Biochemist: The target is a PemK/MazF family toxin from a Dysosmobacter type II toxin-antitoxin system, and the binder is a nanobody.

Target: MKKRKQNLPRPAVHRMELWWAALPTVPGHVQRGTRPVVIVSNDLGNASSPVVSVVPCTTQRHKPALPTHVYLRGYGLSSGSIAMCEQVMPLDKSCLLRHIGTVYGWYDRLAIQHALATQLGIDLCINLAA

Starting design: EVQLVESGGGVVQPGGSLRLSCAASGFLVSKNAMYWYRQAAGIERELIASINAYGDISYVDSVKGRFTISRDNSENTMYLQMNSLRAEDTGLYYCAAIILDEDARNGGDGKDYWGQGTLVTVSS

Predicted starting complex, target first:
């Protein structure tokens, strides 16, 4: 009706959210490979930085399973997807295109956390009583 | 039908200013990521500015502080305000958009749409 709203209301970006993102794998071009990403940076940083850390997802399930791959289904994804934690990367928030949903399942959150620790070579003797 | 039409290019002296416009039809600029690119002769097209639906903005370092991307949702138009122009800013300026298919599995990738470009010449 009026010219009041110039931008969509921006949902806060939180850890474990899923977003469509334009990935900068081909610098200087409009992104040719948009895909879902999981936000894996902590929420203090997410609130204060223009940059988040993300894990890209793929629907290509024919690749060999890696210990850094986490299968995700649901949460607003249109199809089952593999979060490829070995490809964790920084991403400017301007590359986030649309909110998809949130990974709220405890198993999936733990799997992503464990896969990231594996990728980053964190050899913590974590008591995973849970 | 998606269309993007750039305008506002021209010849300007170094240190001058220009404002480019990208009029959009077939989609809403308020709901989609939009981009400015430029291409100098003999060089690959370069992304110089972006804005997403939430208002997050990014610039290439060579234009930070001099160029400002914006949009006017009531006119369905994106702008690039270019100040302190330099000879190296000379080139063909394109607007582009990524439009996401909300429901198609294979259309989970965005589709790229491009304008025809508007020429900017910075000459002494």

How does it sit?

Structural biologist: Structures and binding effects here are computed, not measured, and may be mistaken. Numbering runs sequentially along each chain, without an antibody scheme. CDR2 lies against target Leu8 to Pro11, Trp19, Lys93, Ser94 and Leu96. CDR3 meets target Trp20, Thr34, Leu97 and Arg98, while the framework reaches target Gln6, Asn7 and Val30.

Biochemist: Binder Tyr54 touches target Leu8, Arg10, Pro11 and Trp19. Binder Asp56 forms a salt bridge with target Arg10 and rests against Lys93 and Ser94. What would you expect from p.Tyr54Leu/p.Asp56Tyr?

Structural biologist: Expect weaker binding, likely. No reliable pose emerges, and the two swaps cannot be judged separately.

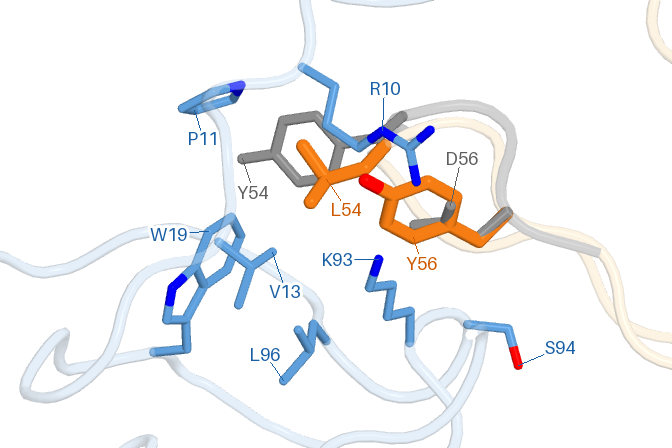
Swaps p.Tyr54Leu/p.Asp56Tyr on the earlier pose, with old side chains gray, new ones orange and target residues, including Arg10 and Trp19, blue. Here and below, any dashes link polar atoms that lie close in one sampled model; some don't hold up in repeat predictions, and the text doesn't count them.

Biochemist: Binder Ala53 touches target Leu8, and their backbones hydrogen-bond. Which way does p.Ala53Ile move the prediction?

Structural biologist: Downward: predicted binding deteriorates. The variant cannot be placed with confidence; perhaps branched isoleucine crowds the backbone pairing.

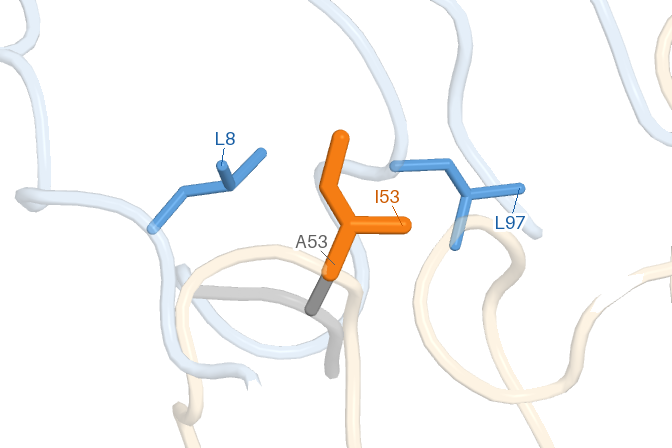
Swap p.Ala53Ile beside target Leu8 and Leu97.

Biochemist: Would p.Asp56Ser, removing the salt bridge to target Arg10, leave predicted binding unaffected?

Structural biologist: No, it is expected to drop, and the pose is uncertain. Serine probably offers nothing to replace the charge pairing.

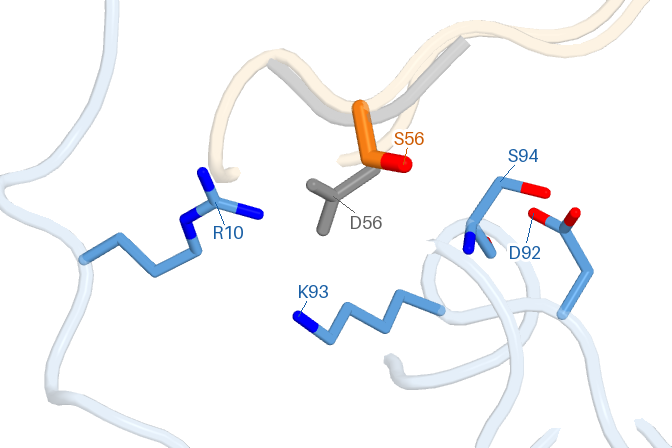
Swap p.Asp56Ser on the earlier pose, near target Arg10, Lys93 and Ser94.

Biochemist: The backbone of binder Gly110 hydrogen-bonds to target Thr34. Does p.Gly110Leu reduce modelled binding?

Structural biologist: Yes, modelled binding falls, with no dependable pose. The loop may need glycine's small size or flexibility to approach the target.

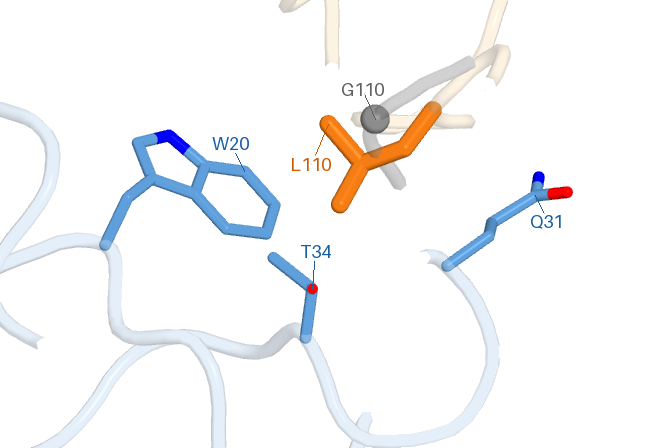
Swap p.Gly110Leu with target Trp20, Gln31 and Thr34.

Biochemist: Would p.Asp56Gly, removing the side chain facing target Arg10, Lys93 and Ser94, strengthen the predicted grip?

Structural biologist: No, the predicted grip weakens, so the start remains the incumbent, our best so far. Placement is uncertain, but glycine presumably leaves that patch uncovered.

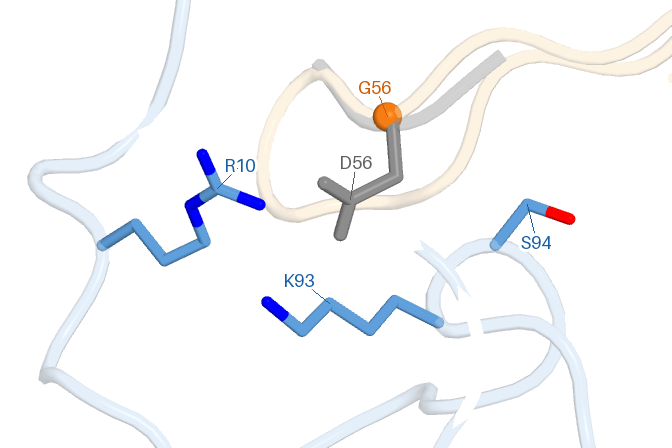
Swap p.Asp56Gly on the earlier pose, near target Arg10, Lys93 and Ser94.

Biochemist: What would you expect if p.Asp56Trp replaced that same salt-bridging aspartate?

Structural biologist: Expect stronger binding, probably; this becomes the incumbent. Tryptophan lies against target Arg10, Lys93 and Ser94 and also reaches Pro11, Val13 and Leu96. New hydrogen bonds join the binder's Gly55 backbone to target Arg10 and binder Asn52 to the target's Ser94 backbone, while binder Trp114 meets target Gln31. Burying the broad ring seems to outweigh losing the salt bridge.

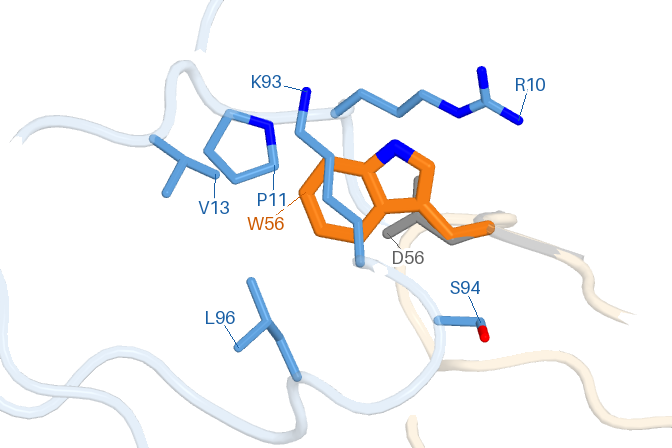
Swap p.Asp56Trp among target Arg10, Pro11, Val13 and Leu96.

Biochemist: Binder Asp112 rests against target Gln31. In which direction does p.Asp112Glu shift the prediction?

Structural biologist: Neither: computed binding is about the same, and the incumbent stays. Glutamate keeps the charge and the contact, which may be why. Binder Ile98 gains target Arg32, while binder Trp114 loses target Gln31.

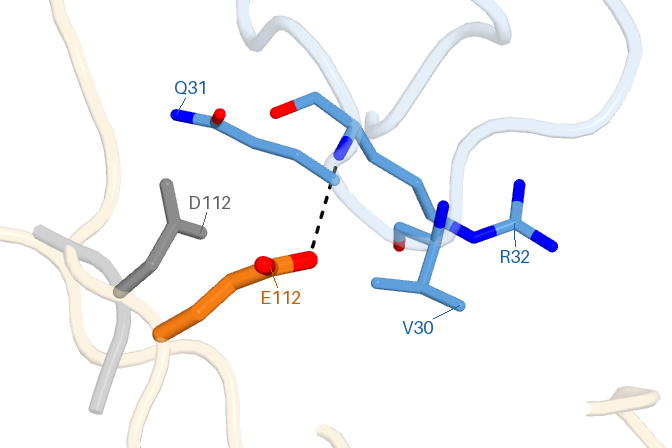
Swap p.Asp112Glu beside target Val30, Gln31 and Arg32.

Biochemist: Binder Lys31 has no lasting contact with the target. Is it true that p.Lys31Arg leaves predicted binding unaffected?

Structural biologist: No, predicted binding rises, and the swap is kept. Arginine touches target Arg4 and Leu8 and hydrogen-bonds to the target's Gln6 backbone, although binder Trp114 leaves target Gln31. Its long reach and flat, hydrogen-donating tip may help secure the target's N-terminal stretch.

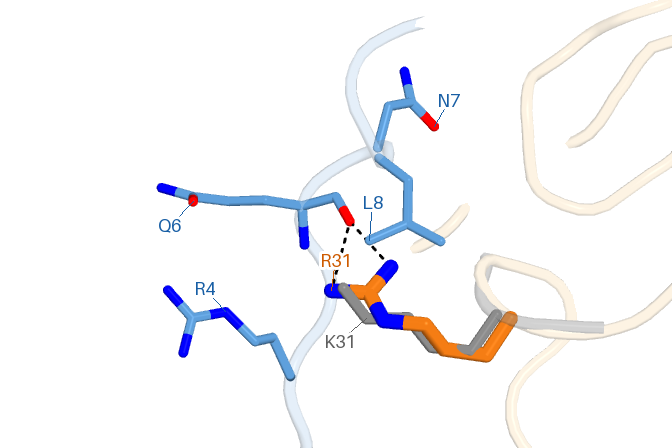
Swap p.Lys31Arg with target Arg4, Gln6 and Leu8.

Biochemist: Binder Trp56 covers target Arg10, Pro11, Val13, Lys93, Ser94 and Leu96. Does p.Trp56Ser reduce computed binding?

Structural biologist: Yes, computed binding falls sharply, and no convincing pose remains. Serine is probably much too small to span that surface.

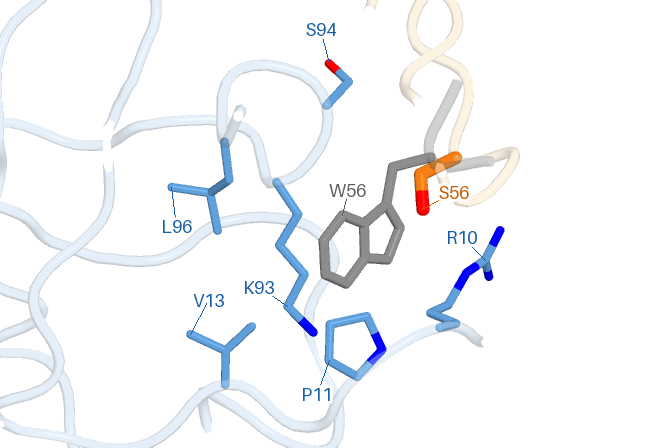
Swap p.Trp56Ser on the earlier pose, near target Pro11, Val13 and Leu96.

Biochemist: Binder Glu102 grazes target Arg98, and binder Asp112 now only brushes target Gln31 and Arg32. Would p.Glu102Leu/p.Asp112Thr strengthen the modelled grip?

Structural biologist: Yes, modelled binding strengthens, and both swaps join the incumbent. Leucine settles against target Arg98, plausibly along its nonpolar stem, while threonine stays in marginal contact. Binder Arg71 loses its hydrogen bond to target Asn7. Neither swap appears alone, so the credit belongs to the pair.

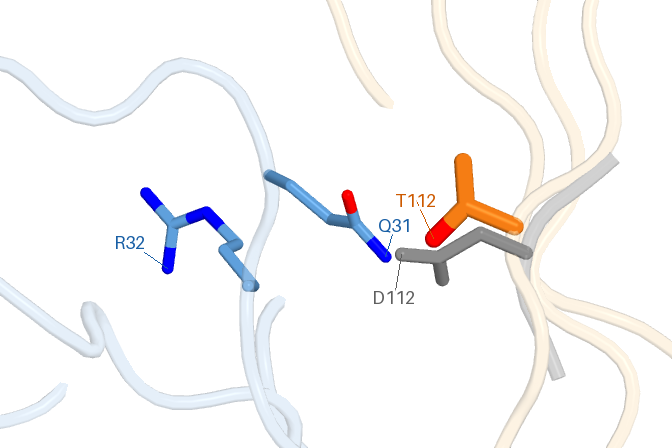
Swap p.Asp112Thr beside target Gln31 and Arg32.

Biochemist: What would you expect from p.Trp56Tyr, changing the ring that spans target Arg10, Val13, Leu96 and their neighbours?

Structural biologist: Expect much weaker binding. Tyrosine keeps target Arg10, Lys93 and Ser94 and hydrogen-bonds to the Pro11 backbone, but loses the packing against Pro11, Val13 and Leu96. Binder Leu100 also loses target Thr34. Nonpolar coverage apparently matters more here than an added hydrogen bond.

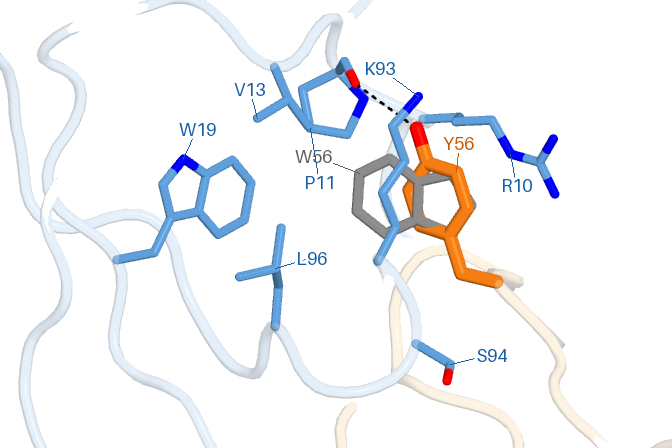
Swap p.Trp56Tyr among target Arg10, Pro11, Val13 and Leu96.

Biochemist: Binder Gly107 skims target Trp20 and Thr34 to Pro36. With that same ring change, which way does p.Trp56Tyr/p.Gly107Glu go?

Structural biologist: Downward: predicted binding falls below the incumbent's. Tyrosine sits as before, while glutamate touches target Arg35 and hydrogen-bonds to Thr58, Thr59 and Gln60. Other CDR3 residues gain target Trp20, Ser78 and Arg98. The loss is smaller than with tyrosine alone, suggesting that glutamate partly compensates, but neither swap is kept.

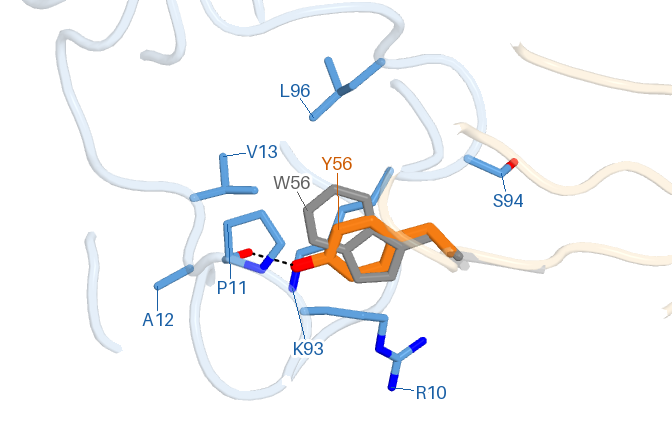
The p.Trp56Tyr swap of this pair, near target Arg10, Pro11 and Ser94.

Biochemist: Binder Tyr54 nestles against target Leu8, Pro11 and Trp19. Would p.Tyr54Ile leave computed binding unaffected?

Structural biologist: No, computed binding drops steeply, without a trustworthy pose. A branched aliphatic group probably cannot reproduce the fit of a flat ring.

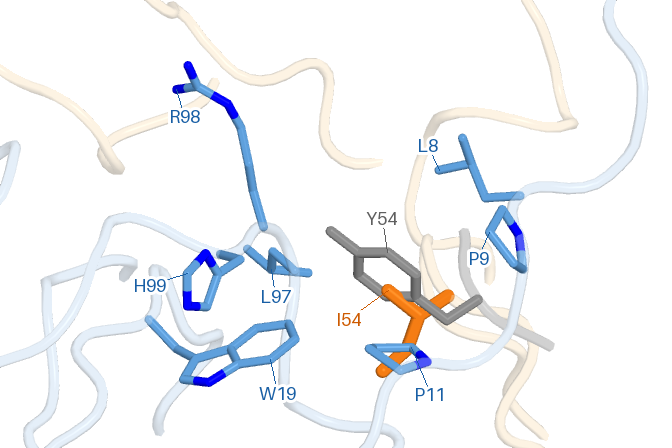
Swap p.Tyr54Ile on the earlier pose, near target Leu8, Pro11 and Trp19.

Biochemist: Binder Ile98 lightly contacts target Ala22, Arg32, Thr34 and Leu97. Does p.Ile98Leu reduce predicted binding?

Structural biologist: No, it is predicted to hold, and the incumbent stays. Leucine fits closer to target Ala22, Thr34 and Leu97, but binder Leu100 loses target Arg98, so the changes may cancel.

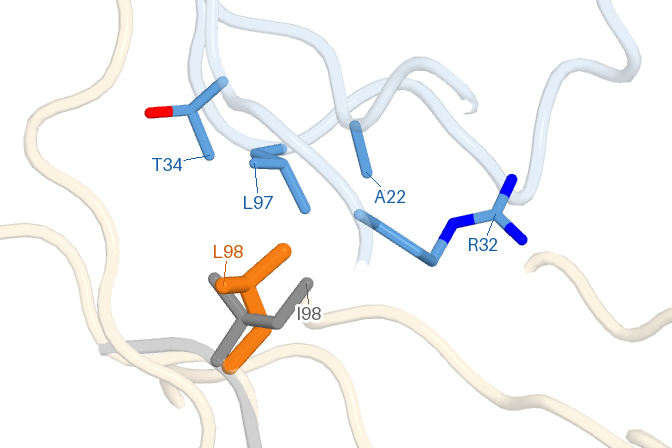
Swap p.Ile98Leu with target Ala22, Thr34 and Leu97.

Biochemist: Binder Ala53 now just grazes target Leu8, while binder Trp56 bridges the target stretches around Pro11 and Ser94. Would p.Ala53Ile/p.Trp56Ser tighten the modelled grip?

Structural biologist: No, the modelled grip weakens greatly, and the pose is unresolved. Each swap is also unfavorable alone, so crowding may add to lost coverage.

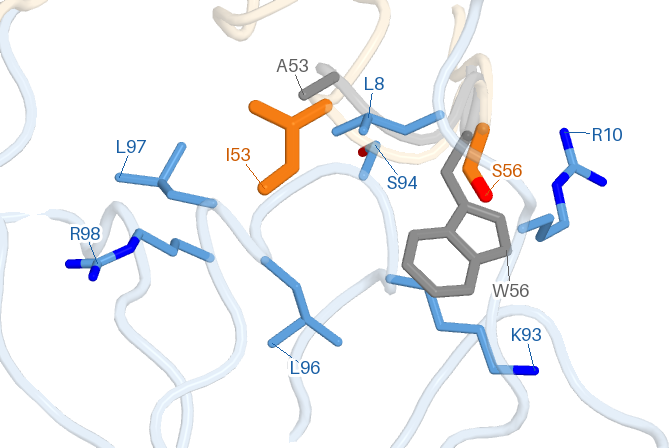
Swaps p.Ala53Ile/p.Trp56Ser on the earlier pose, near target Leu8, Arg10 and Leu96.

Biochemist: Binder Ile57 scarcely reaches target Ser94. What would you expect from p.Ile57Ser?

Structural biologist: Expect weaker binding, likely. Serine only brushes target Asp92 and Ser94. Binder Arg71 regains its bond to target Asn7, but binder Trp56 loses target Leu96, so isoleucine may help position the neighbouring ring.

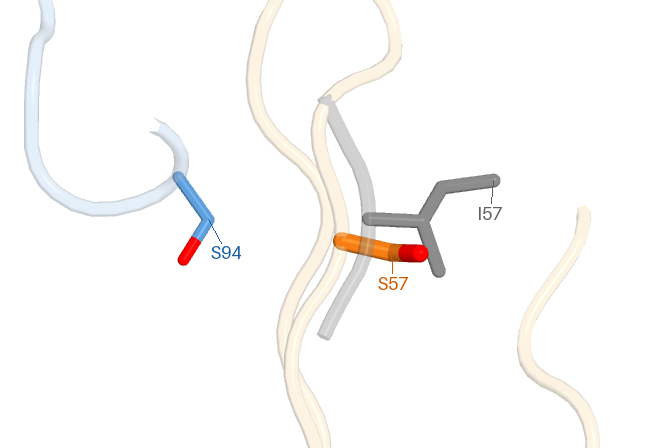
Swap p.Ile57Ser beside target Ser94.

Biochemist: Which variant ranks highest overall?

Structural biologist: The one carrying p.Lys31Arg/p.Asp56Trp/p.Glu102Leu/p.Asp112Thr. It ranks far above the start in the predictions, with a confidently modelled interface.

Its sequence: EVQLVESGGGVVQPGGSLRLSCAASGFLVSRNAMYWYRQAAGIERELIASINAYGWISYVDSVKGRFTISRDNSENTMYLQMNSLRAEDTGLYYCAAIILDLDARNGGDGKTYWGQGTLVTVSS

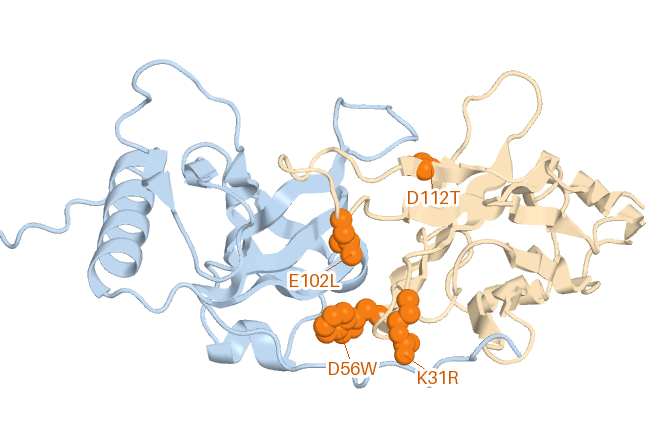
The whole final complex, with the target pale blue, the binder pale orange and side chains that differ from the start as orange spheres.

Biochemist: So what does this target want from a binder?

Structural biologist: The predictions favor an aromatic CDR2 core: binder Tyr54 against target Leu8, Pro11 and Trp19, and binder Trp56 reaching target Val13 and Leu96. Around it, they favor a small residue at binder position 53, isoleucine at 57 and arginine at 31, which bonds to the target's backbone, as the unvaried binder Asn52 does.

In CDR3, they favor keeping Gly110 beside target Thr34, and taking binder Leu102 and Thr112 together. Binder Leu100, also unvaried, covers target Trp20, Leu97 and Arg98, while binder position 98 accepts isoleucine or leucine.

They argue against bulky aliphatic groups at binder positions 53 and 110, losing the ring at 54, serine at 57, and replacing Trp56 with something smaller, even tyrosine.